# Side-chain swaps in a minibinder against a plasmid stabilization protein

Target, a plasmid stabilization protein from Pasteurellaceae: MPKAVRLTSKARSNIQEILQNVVEFTGWASSGEKLLREFQEQFDLIGFVPKAGKAGIIAGTREVFCRSYRIVYREYDEFVEITTILHSRRKYP

Starting minibinder, 87 residues: MELFKKEDGDNIIAILVYPEDEKTYKAIRAYLRVEKIGGDYEIKSATAEEEIISDEEAEKIKKKYKKTSDFKIMRLFIEALKIAKAQ

The two are predicted to dock like this:
Amino acid sequence: MPKAVRLTSKARSNIQEILQNVVEFTGWASSGEKLLREFQEQFDLIGFVPKAGKAGIIAGTREVFCRSYRIVYREYDEFVEITTILHSRRKYP
Amino acid sequence: MELFKKEDGDNIIAILVYPEDEKTYKAIRAYLRVEKIGGDYEIKSATAEEEIISDEEAEKIKKKYKKTSDFKIMRLFIEALKIAKAQ
Repeated sequence: MPKAVRLTSKARSNIQEILQNVVEFTGWASSGEKLLREFQEQFDLIGFVPKAGKAGIIAGTREVFCRSYRIVYREYDEFVEITTILHSRRKYP
Repeated sequence: MELFKKEDGDNIIAILVYPEDEKTYKAIRAYLRVEKIGGDYEIKSATAEEEIISDEEAEKIKKKYKKTSDFKIMRLFIEALKIAKAQ
């Protein structure tokens, strides 16, 4: 069974800001819809293969990339928690 | 992690490769038979297997299969895992 994938409040806010910025830049709502679907596919993959992400900069985290976005998560026994999503050019941590 | 593919007619092989430790990798291989319908795929059957592989074996995968960022292939890979785990 895949692990449930949960997003923190911070991660949800990160997604909303990222999608808003993409739509504003392109002028098309479809750009945001496509990126959201890609994030969701990546989250699903993390649920099925939690260890696929590389060891994160912060100890105890893992990271995967969707386009140039860094997705930071922690694996727990019963679920995976997405904690932060940010453009890879931004300073992290 | 890296995702690789090979498409041959109605058959798709999708392989996810990611580090296991310093000198080994995990490889998850999904084998799908599909029917193409209106630009999408309908999965007719799927299996998956997981293996720990060496650096040399990972390099063979990179040479034999095409690296992909295509989310349609990632979706097929995920659906294959669902089918394989339901068995």

The target site has a helical part, where polar Glu38, Glu41, Gln42 and Asp44 adjoin hydrophobic Leu45 and Phe48. It continues through target loop residues Val49, Lys51 and Ala52 to strand residues Arg62 and Val64. The binder lays helix 2 along the helical part and brings strands 2 and 3 against the loop.

All structures and binding effects described here are computed, not measured. Each round makes swaps in the best design so far, called the template. Target residues are labelled as such, and all others belong to the binder.

## Round 1: Leu16→Tyr, Phe71→Arg

What happens when two hydrophobic residues take on polar groups?

Prediction: Affinity is far lower, and the template stays.

In the template, Leu16 on strand 2 touches target Leu45 and Val49, while Phe71 on helix 2 rests against target Glu38 and Glu41. Arginine might seem suited to those acids, but the variant cannot be placed reliably, so its contacts are unknown.

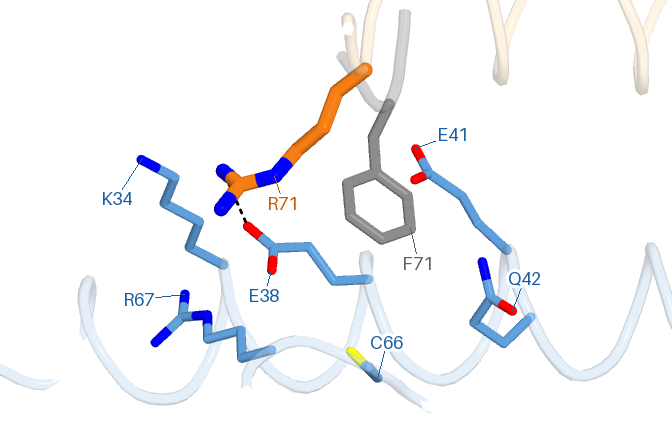
Phe71→Arg, with the old side chain gray, the new one orange and target residues, including Glu38 and Glu41, blue. Only one of the repeated predictions is pictured each time, with dashes for its possible hydrogen bonds; the text goes by what most predictions agree on, which may be fewer bonds.

## Round 2: Leu16→Val, Phe71→Tyr

How do closer chemical relatives fare at the same positions?

Prediction: They give much lower computed affinity and are dropped.

Val16 loses leucine's hold on target Leu45 and Val49, plausibly because it is shorter. Tyr71 keeps target Glu38, trades target Glu41 for Cys66 and hydrogen-bonds to the backbone of target Arg67. Elsewhere, Phe77 leaves target Leu45.

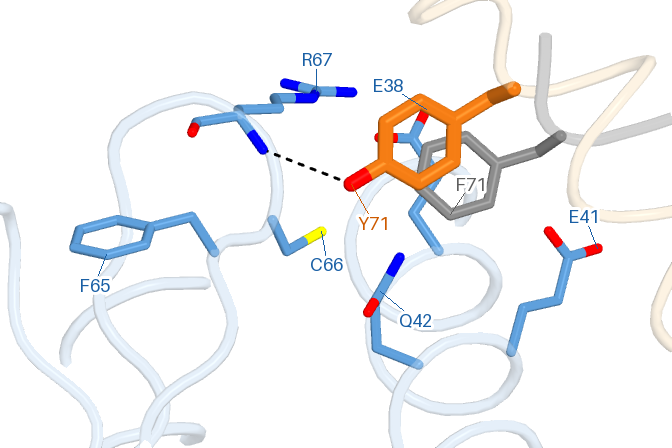
Phe71→Tyr beside target Glu38, Glu41, Cys66 and Arg67.

## Round 3: Leu16→Ala, Ile28→Lys, Lys82→Arg, Lys85→Glu

What follows from trimming position 16 and rearranging charges?

Prediction: Modelled affinity falls sharply, leaving the template unchanged.

Ala16 has no lasting target contact, though Lys28 on strand 3 still meets target Val49. On helix 2, Arg82 keeps target Phe48 and adds a salt bridge to target Asp44, while Glu85 moves from target Phe48 to target Met1 and Pro2. Met74 and Phe77 both lose target Leu45, which may outweigh the new bridge.

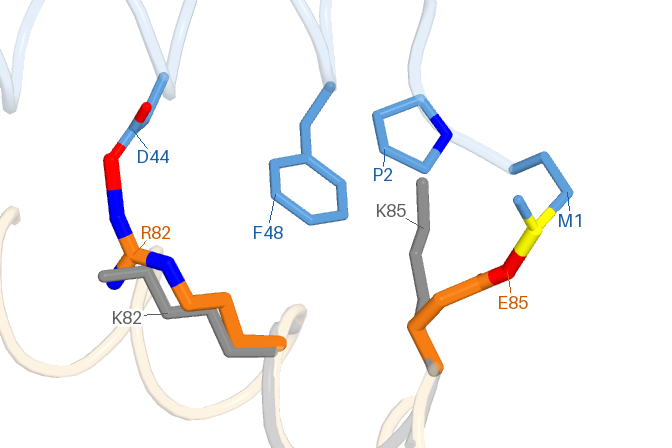
Lys85→Glu and Lys82→Arg near target Met1, Pro2, Asp44 and Phe48, with the old binder overlaid on the new pose.

## Round 4: Leu16→Phe, Phe77→Trp, Leu81→Met, Lys82→Arg

How does the hydrophobic patch respond to added bulk?

Prediction: Affinity comes out far lower, so nothing is kept.

In the template, Leu16 and helix 2 residue Phe77 share target Leu45, while Leu81 and Lys82 meet target Phe48. No dependable arrangement emerges for the variant. Crowding is possible, but no single swap can be blamed.

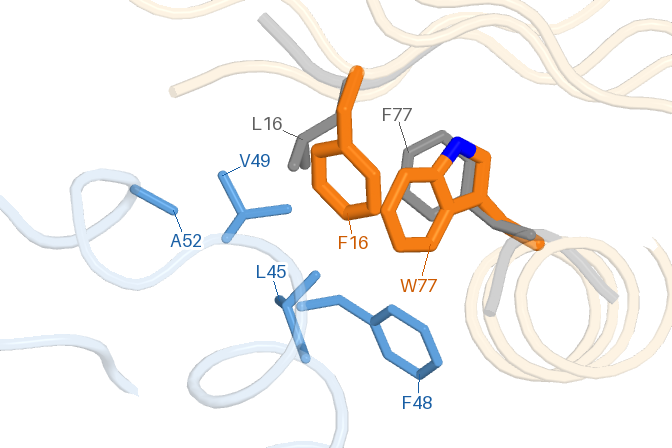
Leu16→Phe and Phe77→Trp around target Leu45, Phe48 and Val49.

## Round 5: Ala30→Leu, Asp55→Glu, Met74→Phe, Lys85→Ser

What do a new ring and a serine on helix 2 do, alongside two swaps outside the interface?

Prediction: Expected affinity is lower, and the template stands.

Phe74 meets target Glu41, Gln42 and Leu45, as methionine does, but Ser85 only grazes target Phe48. Phe77 loses target Leu45 and Ile78 loses target Phe48, suggesting disturbed packing despite a new salt bridge from Lys82 to target Asp44. Positions 30 (strand 3) and 55 (helix 1) make no lasting contact.

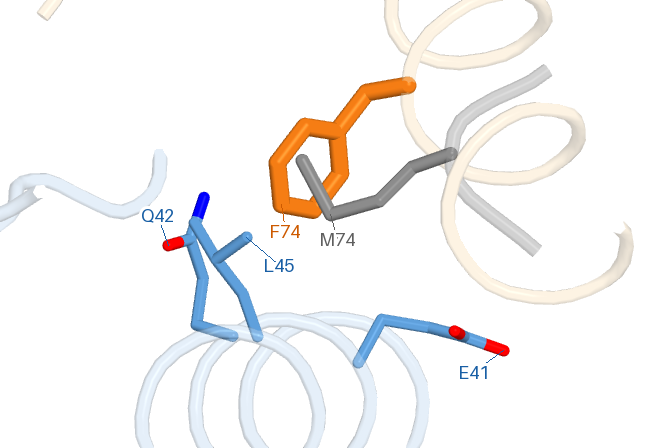
Met74→Phe with target Glu41, Gln42 and Leu45.

## Round 6: Leu16→Phe, Lys82→Thr

What if position 16 grows while position 82 shrinks?

Prediction: The pair lowers affinity greatly and is discarded.

The swaps replace leucine against target Leu45 and Val49, and lysine's long chain against target Phe48. As with the other rings at position 16, the binder's placement is uncertain, hinting that space there is limited.

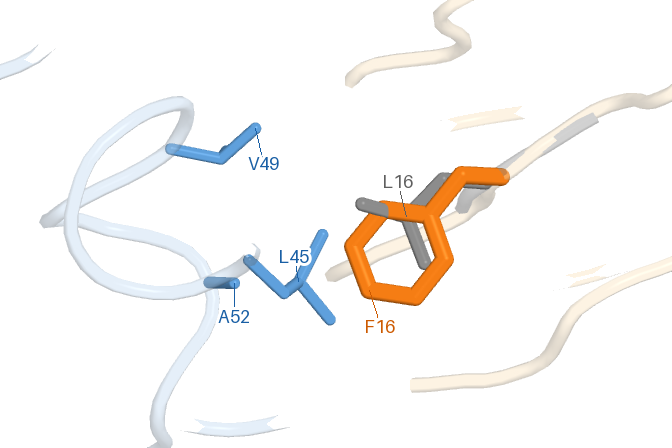
Leu16→Phe with target Leu45, Val49 and Ala52.

## Round 7: Tyr18→Arg, Phe71→Lys

Can positive side chains stand in for two aromatic rings?

Prediction: Computed affinity is lower, so both rings stay.

Tyr18 on strand 2 covers target Val49, Lys51 and Ala52. Arg18 instead hydrogen-bonds to the backbone of target Ala52 and touches target Gly53 and Lys54. The binder shifts, putting Lys71 against target Phe48, away from the glutamates, and Ile28 loses target Val49. The rings may help hold the binder in register.

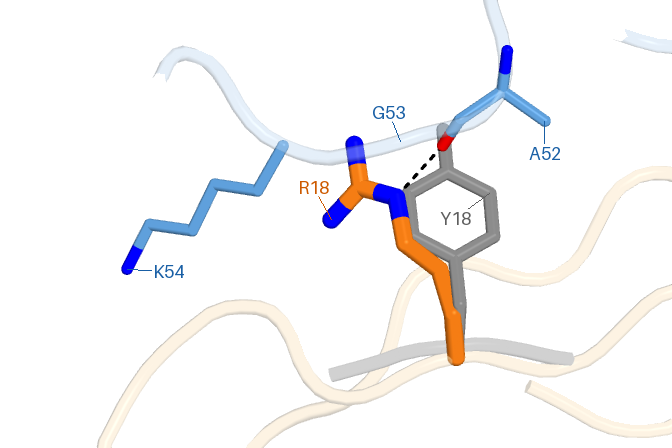
Tyr18→Arg near target Ala52, Gly53 and Lys54, with the old binder overlaid on the new pose.

## Round 8: Phe71→Leu, Lys85→Phe

What if helix 2 loses a ring at one end and gains one at the other?

Prediction: Affinity drops steeply, and neither swap survives.

Leu71 retains target Glu38 but not Glu41. Phe85 meets target Phe48, as lysine already does, while Ile78 loses that ring and Met74 loses target Gln42. The added aromatic apparently cannot offset thinner contact along the helix.

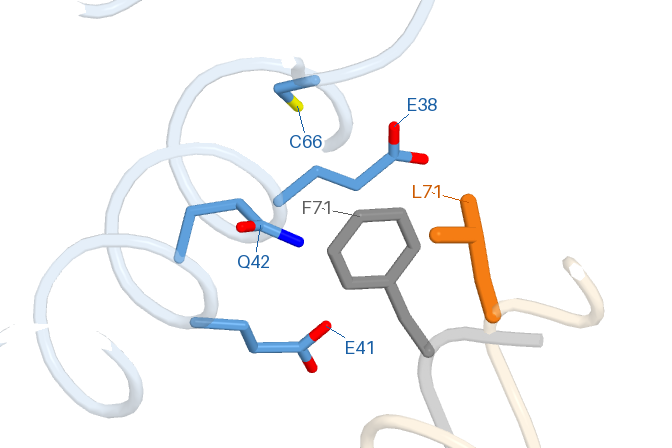
Phe71→Leu with target Glu38, Glu41, Gln42 and Cys66.

## Round 9: Pro19→Gln, Glu42→Val

Do two strand positions without stable target contacts matter?

Prediction: Modelled affinity is higher, and this design becomes the template.

Gln19 on strand 2 only brushes target Lys51, Gly53 and Arg62, and Val42 on strand 4 stays off the interface. Glu20, however, now leans on target Lys51 and forms a backbone hydrogen bond to target Arg62. Removing proline may let the strand adjust, although neither swap is tested alone.

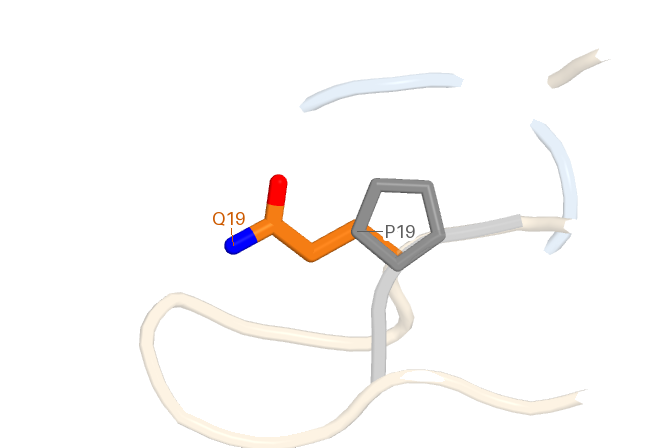
Pro19→Gln, with no target residue near enough to be drawn.

## Round 10: Glu20→Asp, Met74→Asn, Leu81→Tyr, Lys85→Phe

How do two shorter side chains combine with two new rings?

Prediction: Affinity is far below that of the new template, which stays.

The swaps alter Glu20 at target Lys51, Met74 at target Glu41, Gln42 and Leu45, and Leu81 and Lys85 at target Phe48. The resulting complex is too uncertain for its contacts to explain the loss.

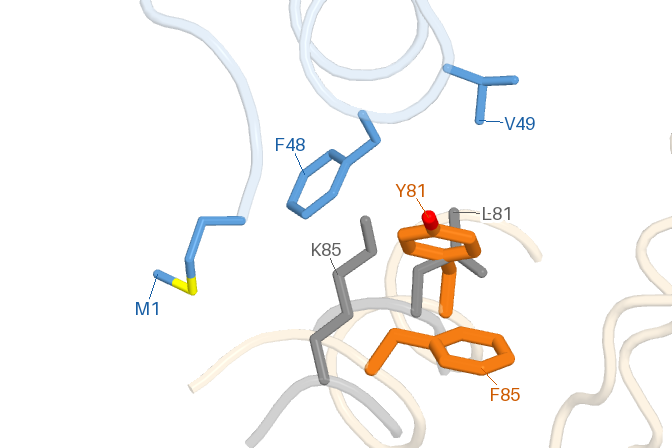
Leu81→Tyr and Lys85→Phe with target Met1, Phe48 and Val49.

## Round 11: Ile37→Val, Ala46→Val

What do valines on strands 3 and 4 change?

Prediction: They lower expected affinity and are set aside.

Neither position holds the target before or after. Yet Phe71 loses target Glu41 and Gln42, both of which it touches in this template, and Met74 loses target Gln42, while Ile78 gains target Glu41. Any effect is presumably indirect, through the binder's fold.

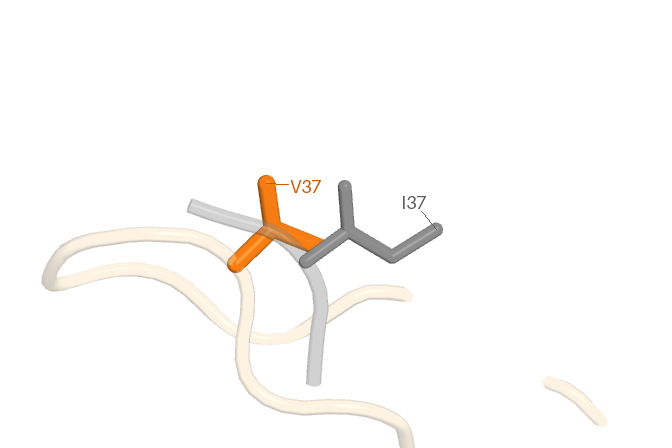
Ile37→Val, with no target residue within drawing range.

## Round 12: Glu20→Trp, Met74→Asn

What comes of a large ring on strand 2 and a small amide on helix 2?

Prediction: Much lower affinity results, and the template holds.

Trp20 still touches target Lys51, but the backbone hydrogen bond to target Arg62 disappears. Asn74 merely skims target Gln42, and seems too short and polar to cover target Leu45. Binder Met1 also exchanges target Ala52 and Val64 for a backbone hydrogen bond with target Phe65.

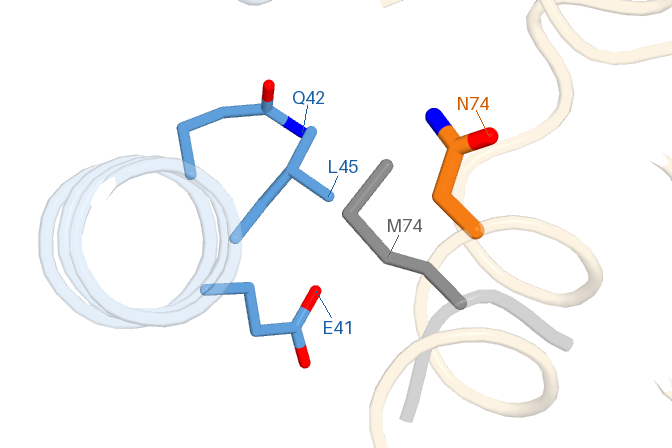
Met74→Asn with target Glu41, Gln42 and Leu45.

## Round 13: Phe71→Lys, Met74→Pro

How does helix 2 take a lysine and a proline?

Prediction: Computed affinity is far lower, so neither carries forward.

Lys71 gives up the ring's contacts with target Glu38, Glu41 and Gln42 and lies near target Arg67, where like charges probably repel. Pro74 keeps none of methionine's contacts and may distort the helix. The template's salt bridge from Arg75 to target Glu41 also breaks.

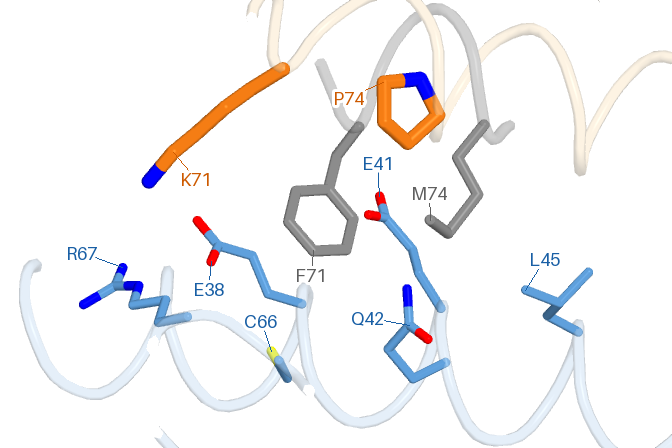
Phe71→Lys and Met74→Pro with target Glu38, Glu41, Leu45 and Arg67.

## Round 14: Met1→Arg, Glu20→Asp, Ile28→Trp, Met74→Lys

What if two methionines become charged while two strand residues change size?

Prediction: The combination gives far lower affinity and is not adopted.

Binder Met1, in a loop, contacts target Leu45, Ala52 and Val64. Arg1 keeps only the alanine and hydrogen-bonds to target Gln42. Trp28 still meets target Val49, but Asp20 and Lys74 disengage. Asp21 gains a salt bridge to target Arg62, seemingly too little to repay the lost hydrophobic contact.

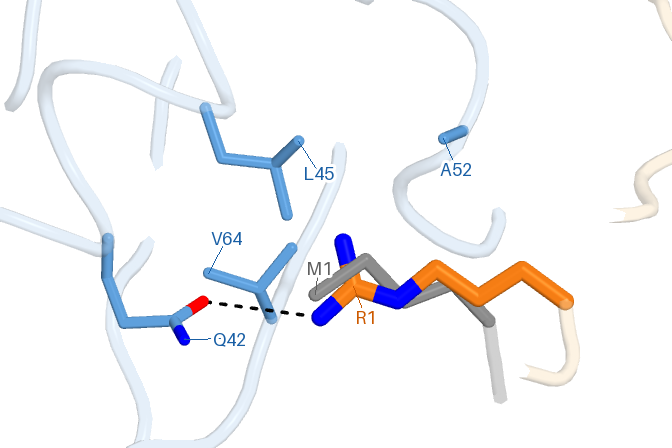
Met1→Arg with target Gln42, Leu45, Ala52 and Val64.

## Round 15: Tyr18→Gln, Phe71→Ala

How do smaller, neutral residues serve at these aromatic positions?

Prediction: Modelled affinity is much lower, and the template remains.

The binder sits differently. Gln18 leaves the target loop for a hydrogen bond to the backbone of target Glu63, and Ala71 leaves the glutamates to graze target Phe48. As in round 7, replacing both rings moves the binder, though their roles cannot be separated.

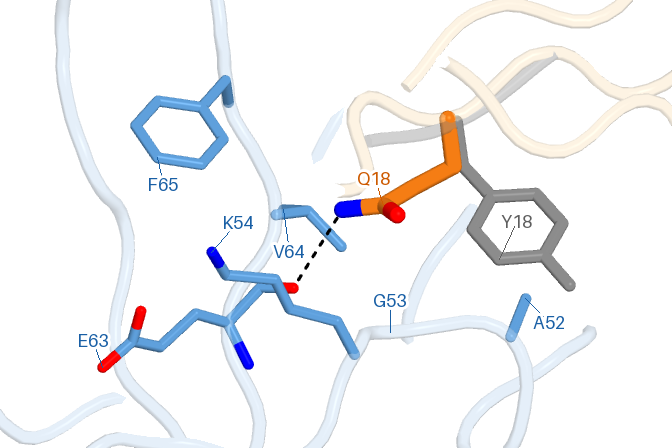
Tyr18→Gln near target Ala52, Glu63 and Val64, with the old binder overlaid on the new pose.

## Round 16: Leu32→Ile, Glu49→Lys, Ile78→Val, Lys85→Ser

What happens when two helix 2 residues shrink alongside swaps on strands 3 and 4?

Prediction: Affinity is higher, and all four swaps enter the template.

Ile78 touches target Asp44, Leu45 and Phe48, whereas Val78 keeps only the leucine. Ser85 scarcely reaches target Phe48, Met74 loses target Gln42, and positions 32 and 49 remain off the interface. Lys82 gains a salt bridge to target Asp44. That may help, but it also appears in rounds 5 and 12, so contacts do not fully explain the gain.

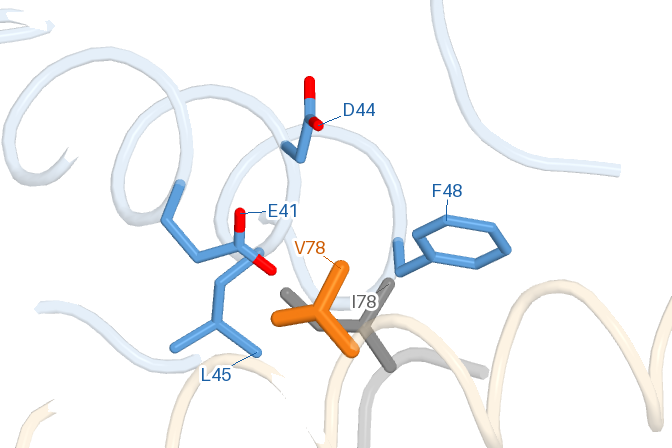
Ile78→Val with target Glu41, Asp44, Leu45 and Phe48.

## The final design

The best design overall comes from round 16: MELFKKEDGDNIIAILVYQEDEKTYKAIRAYIRVEKIGGDYVIKSATAKEEIISDEEAEKIKKKYKKTSDFKIMRLFVEALKIASAQ

It carries Pro19→Gln, Leu32→Ile, Glu42→Val, Glu49→Lys, Ile78→Val and Lys85→Ser. Its predicted affinity is far higher than the starting design's, and its interface is modelled with confidence.

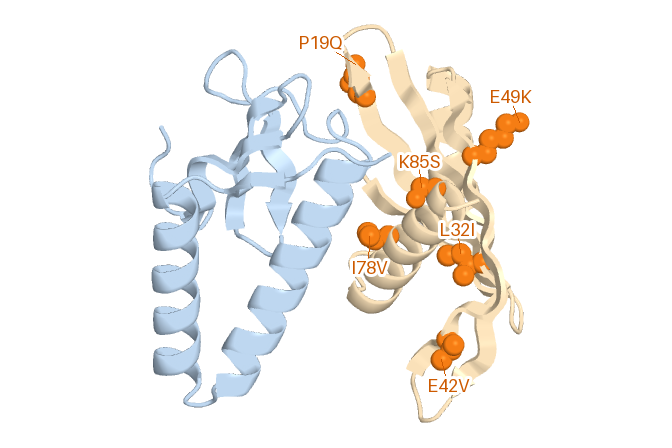
The final complex, with the target pale blue, the binder pale orange and side chains that differ from the start as orange spheres.

## What this target wants from a binder

The predictions favor hydrophobic cover for target Leu45, supplied by binder Met1, Met74, Phe77 and Val78, and for target Val49, supplied by Leu16 and Ile28. Leu81 and Lys82 meet target Phe48, with the lysine also pairing with target Asp44. At the edges, the favored designs keep aromatic Tyr18 on the target loop, aromatic Phe71 against target Glu38 and Glu41, and the Glu20 backbone bonded to target Arg62.

Because swaps always come in groups, preferences at single positions are inferences. The predictions argue against rings or smaller residues at 16, against replacing Tyr18 or Phe71, and against polar, charged or rigid substitutes for Met74. They do not reward new polar bonds bought at the cost of these central contacts. They favor keeping that core while adjusting nearby positions, as in the combinations that bring glutamine to 19, valine to 78 and serine to 85.